The site on this bacterial acyl carrier protein poses a mixed chemical problem: its largely helical surface sets acidic side chains beside aromatic and aliphatic ones, so a binder must accommodate charge while covering nonpolar groups. All structures and binding outcomes here are computed rather than measured.

Target sequence: MESIIRDRIEETFLNELPVESLRQLAIDLNEEGIGKDTILKEFHEFDAFLIKEWRDIEVDILEDVIDMMTGYYVGRNLELK

Starting binder, a 123-residue nanobody: QVQLQESGGGLVQAGGSLRLSCTTSGRTFGIRRMSWFRQAPGEEREFVGAIRKSDGYLYYADSVKGRFTISRDNAKNTFYLQMNSLKTEDTAVYYCAARVGSSVVRGPGERYWGQGTQVTVSS

The predicted pose of the binder on its target:
């Protein structure tokens, strides 16, 4: 995973509304020219890292946004290119 | 409450194969992810692999990639760890875990554990 993207994900966890911040990061990355499948790959790799490190709160945040990106979050699904 | 029961552990020679099963029961509708962890004596419990309930995405620890495969049978409420090309360093108690999370309500998720099943790989 690109360390800059991982650092940006870590910053979202410090936000008062981390799910909203991480959702916005996915939008921002897509607007910067990174395709949906690449963003998902990076998010899944970071999810695996968080699981391995026992960071369950951050896992829940990240998996909410992954579910939004993959059509599994009713009412909040996110359409990226 | 979610209840988990592992089975399929045992003694196997290096290079052999073994399949572990984890059956879930109880209140399963909120399960977000099913995982395998393992713990060797004197070591911390370590992640082996997982499957996401929603999209079926598979995660594996680097140490098991290419040798272990996770699958599920939703009709039986069971998920599996197929272990091939086993090595002596795979010897451990293997635990099934379920992560229950909230997709619409703030709050920490919960993790449930089975009792574990012993896998011993002899040289």

Numbering is sequential along each chain, not by an antibody scheme. Each candidate is one binder edit to the current lead, initially the starting design. CDR1 to CDR3 are the binder's variable loops.

## Candidate 1: R106F

R106F replaces a CDR3 arginine that has no stable target contact. Predicted affinity is maintained. The phenylalanine also finds no partner, and a new hydrogen bond from the binder's S102 backbone to target D60 brings no evident benefit.

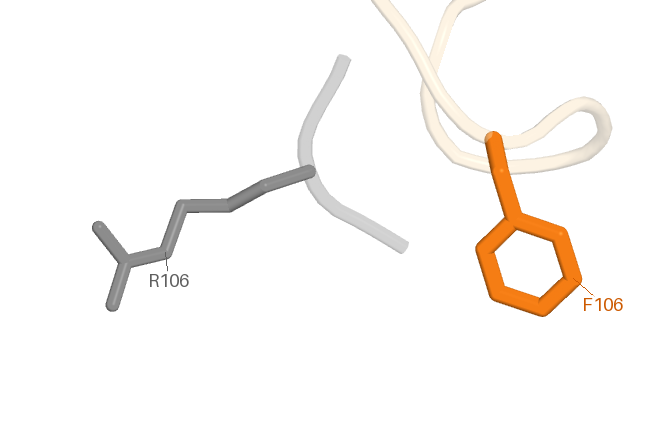
R106F, with the old side chain gray and the new orange; target residues, blue in close-ups, are too distant to appear here. In every panel, a dashed line is a polar contact in that particular model; the text follows the consensus of the predictions, so the two can differ.

## Candidate 2: R32D

R32D alters a CDR1 arginine that forms salt bridges with target D64 and D67, rests against E63 and hydrogen-bonds to the D60 backbone. The edit yields a looser predicted binder. Aspartate loses these contacts and sits near target E63, probably replacing attraction with repulsion.

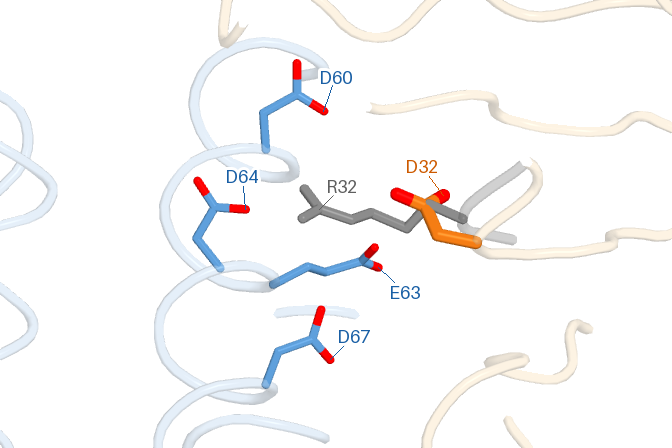
R32D with target D60, E63, D64 and D67.

## Candidate 3: R106I

R106I puts a branched hydrophobic residue in place of the unengaged CDR3 arginine. The computed consequence for complex formation is negligible. Isoleucine likewise makes no lasting contact.

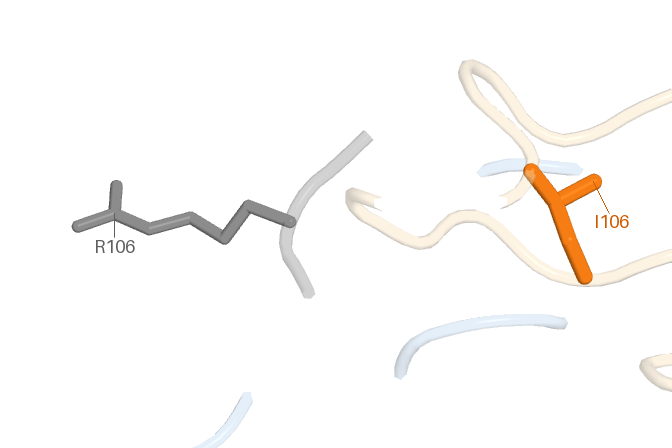
R106I, with no target residue in range.

## Candidate 4: R52Y

In CDR2, R52Y removes an arginine that pairs with target E63 and D67 and lies against I66. The edit shifts predicted binding very favorably, and this candidate becomes the current lead. Tyrosine contacts target H44 and D47, hydrogen-bonding to the latter, while binder S54 switches its hydrogen bond from target D67 to T70. Framework residues F37 and F47 gain packing against target I51 and A48, respectively. A ring with a polar tip appears to suit this spot better than a positive charge.

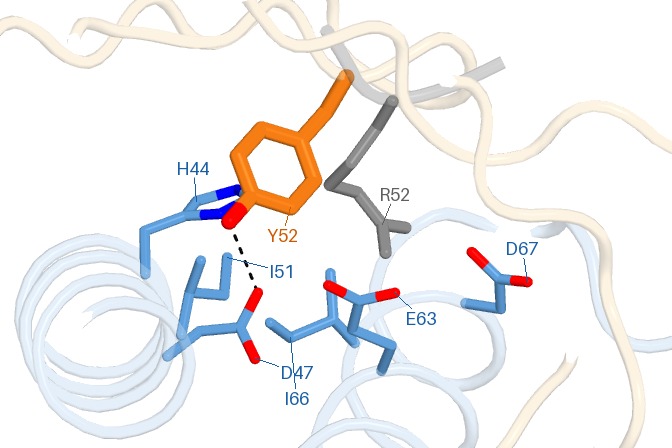
R52Y with target H44, D47, E63, I66 and D67.

## Candidate 5: Y52S

Y52S removes the ring lying against target H44 and D47. Predicted affinity worsens sharply. Serine only grazes H44, suggesting that a hydroxyl is of little use without the ring's bulk and reach.

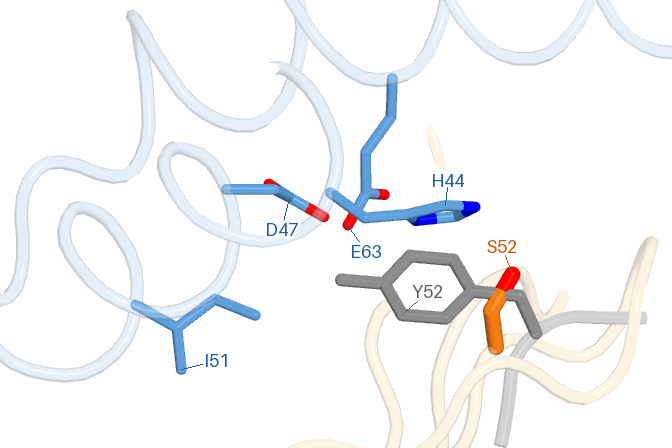
Y52S with target H44, D47, I51 and E63.

## Candidate 6: K53I

K53I changes a CDR2 lysine that just brushes target Y72. The resulting binder is modelled as equivalent to the current lead. Isoleucine has no persistent contact, so the lysine's probably matters little.

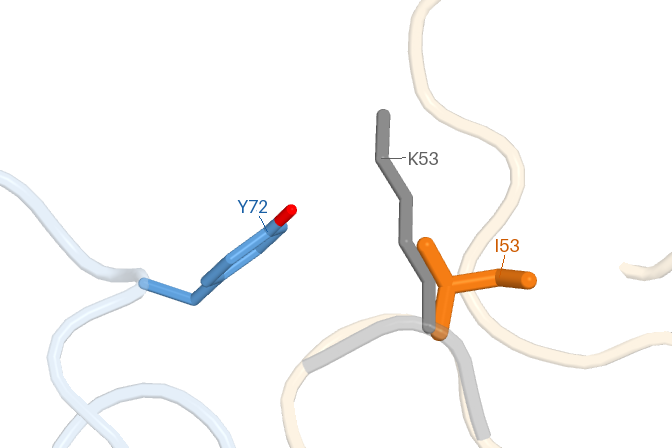
K53I with target Y72.

## Candidate 7: Y52H

Y52H substitutes a smaller ring for the tyrosine that contacts target H44 and hydrogen-bonds to D47. The predicted consequence is a loss in binding. Histidine meets target H44 and E63 but lacks the D47 bond, and the framework packing gained with tyrosine disappears. Although binder Y59 gains bonds to target H44 and D47, the shorter ring seems only a partial substitute.

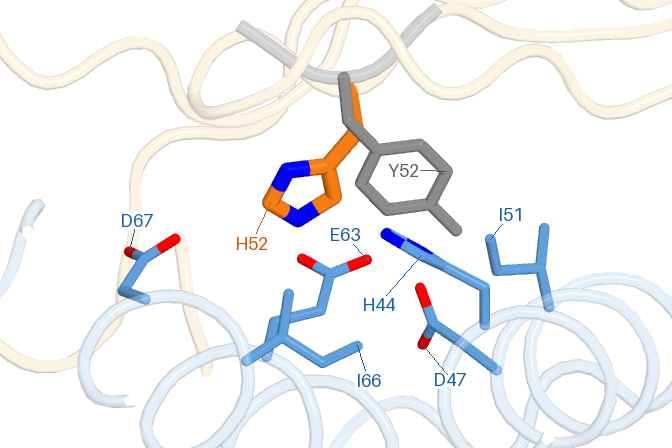
Y52H with target H44, D47 and E63.

## Candidate 8: G109N

G109N adds a side chain to a CDR3 glycine whose backbone hydrogen-bonds to target D60. The edit leaves predicted binding where it was. Asparagine gives up that bond and leans on target D56, possibly an even trade.

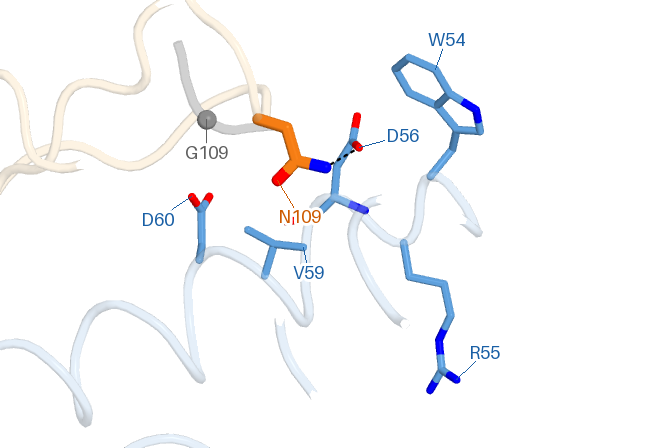
G109N with target W54, D56, V59 and D60.

## Candidate 9: R111Y

R111Y replaces a CDR3 arginine salt-bridged to target D56. Predicted affinity improves greatly, and the current lead now carries R52Y+R111Y. The new tyrosine lies against target W54, where aromatic packing plausibly outweighs the lost ion pair. Binder Y52 also shifts, leaving target D47 to contact I66 and hydrogen-bond to D67 and the E63 backbone, so part of the gain may be indirect.

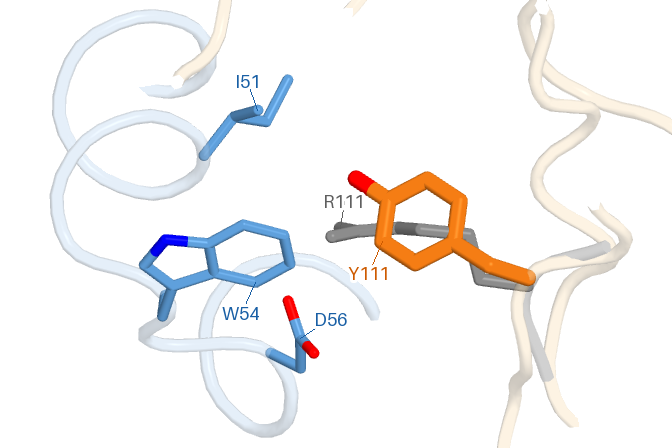
R111Y with target I51, W54 and D56.

## Candidate 10: D55H

D55H alters a CDR2 aspartate that hydrogen-bonds to target H44 and nestles against H44 and T70. The edit yields a binder expected to hold more loosely. Histidine keeps the bond and the T70 contact but loses the H44 packing, and binder S54 loses its bond to T70. The bulkier ring may unsettle the loop's fit.

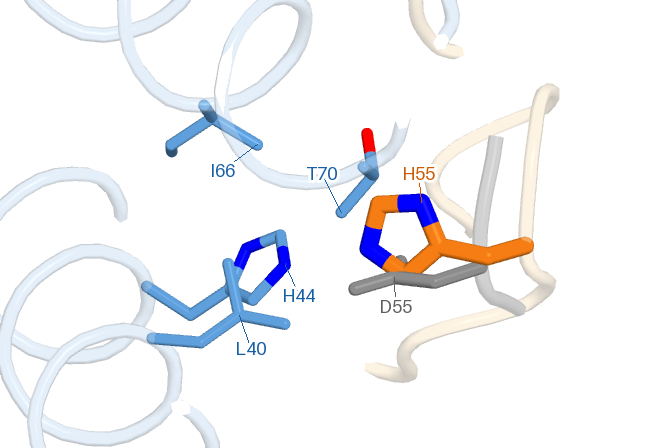
D55H with target L40, H44, I66 and T70.

## Candidate 11: Y52R

Y52R restores arginine where tyrosine now contacts target H44, E63, I66 and D67. The computed consequence for complex formation is a large loss. Salt bridges to E63 and D67 return, but the ring's packing goes, as do the bonds from binder S54 to target T70 and binder D55 to target H44. Shape again appears to matter more here than charge.

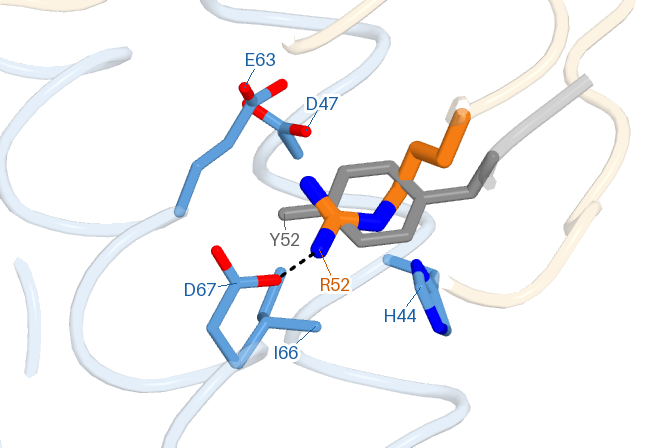
Y52R with target H44, E63, I66 and D67.

## Candidate 12: E110I

E110I removes a CDR3 glutamate with no regular target partner. Placed in the current lead, it leaves modelled binding essentially unchanged. Isoleucine is also unengaged, which may be why shedding a negative charge does not help against this acidic target.

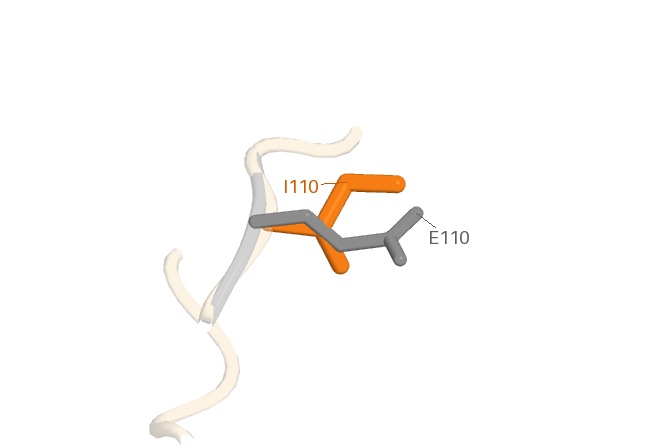
E110I, with no target residue near enough to draw.

## Candidate 13: V105T

V105T adds polarity at a CDR3 valine that lacks a stable target contact. Predicted affinity holds level. Threonine is similar in shape and also stays out of the interface.

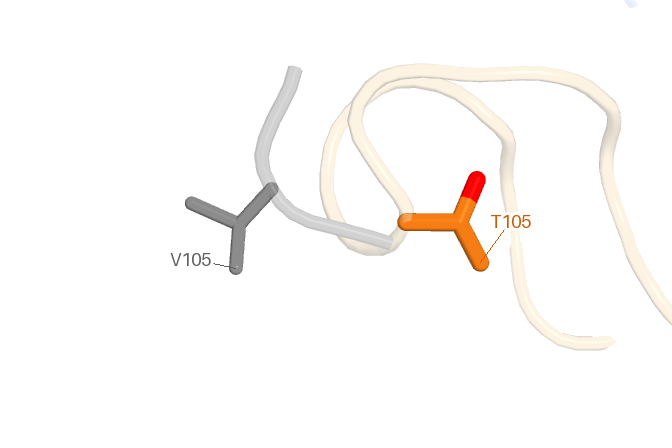
V105T, with no target residue in range.

## Candidate 14: G101P

G101P constrains CDR3 at a glycine with no consistent target contact. It yields a binder predicted to match the current lead. Proline touches target D60, which gains hydrogen bonds with binder R32 and S102 but loses that with G109. These changes may offset each other.

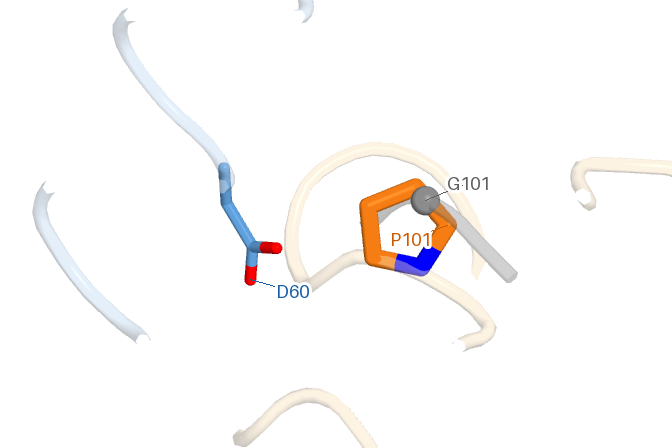
G101P with target D60.

## Candidate 15: K53I

K53I recurs, now in a lead whose lysine has no lasting target contact. It makes no appreciable difference to computed complex formation. Isoleucine gains no partner either, consistent with a peripheral position.

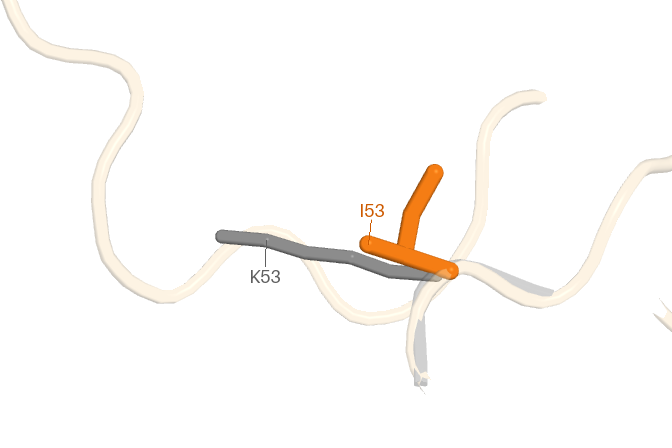
K53I, with no target residue near enough to draw.

## Candidate 16: R32F

R32F replaces the CDR1 arginine that lies along target E63 and D64 and forms salt bridges with D64 and D67. The edit shifts predicted binding unfavorably. Phenylalanine finds no stable contact, and a new salt bridge from binder K53 to target D67 does not compensate. Together with R32D, this suggests that the acidic cluster calls for a positive side chain here.

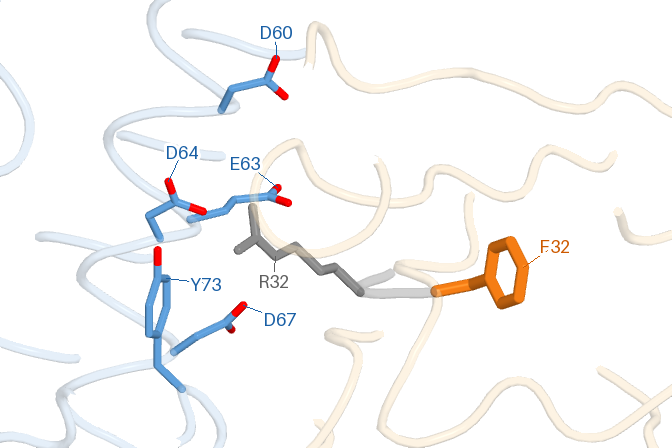
R32F with target D60, E63, D64, D67 and Y73.

## Candidate 17: D55N

D55N neutralizes the CDR2 aspartate that hydrogen-bonds to target H44 and packs against H44 and T70. Expected affinity is maintained. Asparagine keeps the bond and the T70 contact. Like histidine, it loses the H44 packing, but it preserves the bond from binder S54 to target T70. Compact size therefore seems more important than charge.

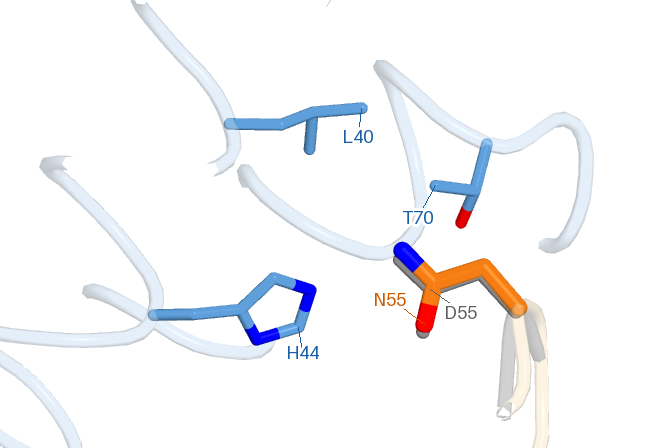
D55N with target L40, H44 and T70.

## Candidate 18: R106G

R106G strips the side chain from a CDR3 arginine that still has no steady partner. The edit yields a binder modelled as equivalent to the current lead. Glycine adds no contact, and the position appears as tolerant of it as of phenylalanine or isoleucine.

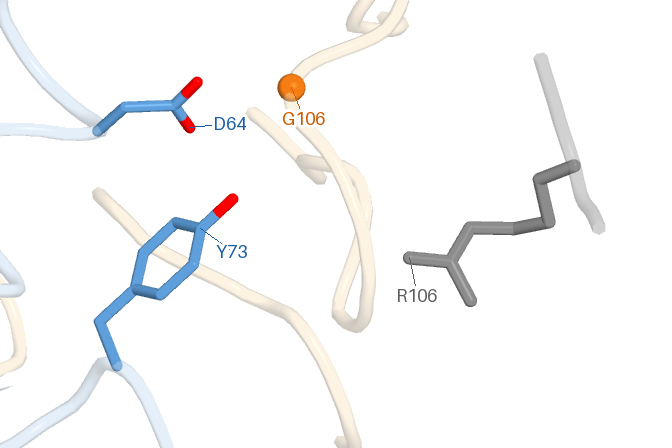
R106G with target D64 and Y73.

## The best design and what the target favors

The best design is candidate 9, which carries only R52Y+R111Y. It is predicted to bind far better than the starting design, and its interface is modelled with confidence.

Final sequence: QVQLQESGGGLVQAGGSLRLSCTTSGRTFGIRRMSWFRQAPGEEREFVGAIYKSDGYLYYADSVKGRFTISRDNAKNTFYLQMNSLKTEDTAVYYCAARVGSSVVRGPGEYYWGQGTQVTVSS

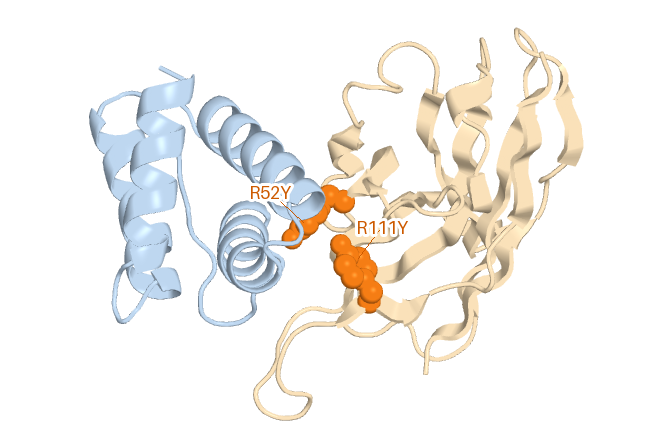
The whole final complex, with the target pale blue, the binder pale orange and the R52Y+R111Y side chains as orange spheres.

The predictions favor positive side chains along the target's acidic stretch. Binder R32 pairs with target D64 and D67, binder R33 with target E63, and binder R99 with target D56 and D60. Of these, only R32 is tested, and both an acidic and an aromatic replacement weaken predicted binding.

At binder positions 52 and 111, the predictions favor tyrosine even though arginine forms salt bridges there. Y52 spans target H44, E63, I66 and D67, while Y111 joins framework F37 and W113 around target W54. Binder position 55 suits a compact hydrogen-bonding residue, aspartate or asparagine, beside target H44 and T70. The binder's unedited Y57 and Y59 extend the aromatic cover across target K41 to I51.

The edits to avoid, on these predictions, are removing the positive charge at binder position 32, placing serine, histidine or arginine at 52, and placing histidine at 55. Those tried at binder positions 53, 101, 105, 106, 109 and 110 are tolerated but offer no predicted gain.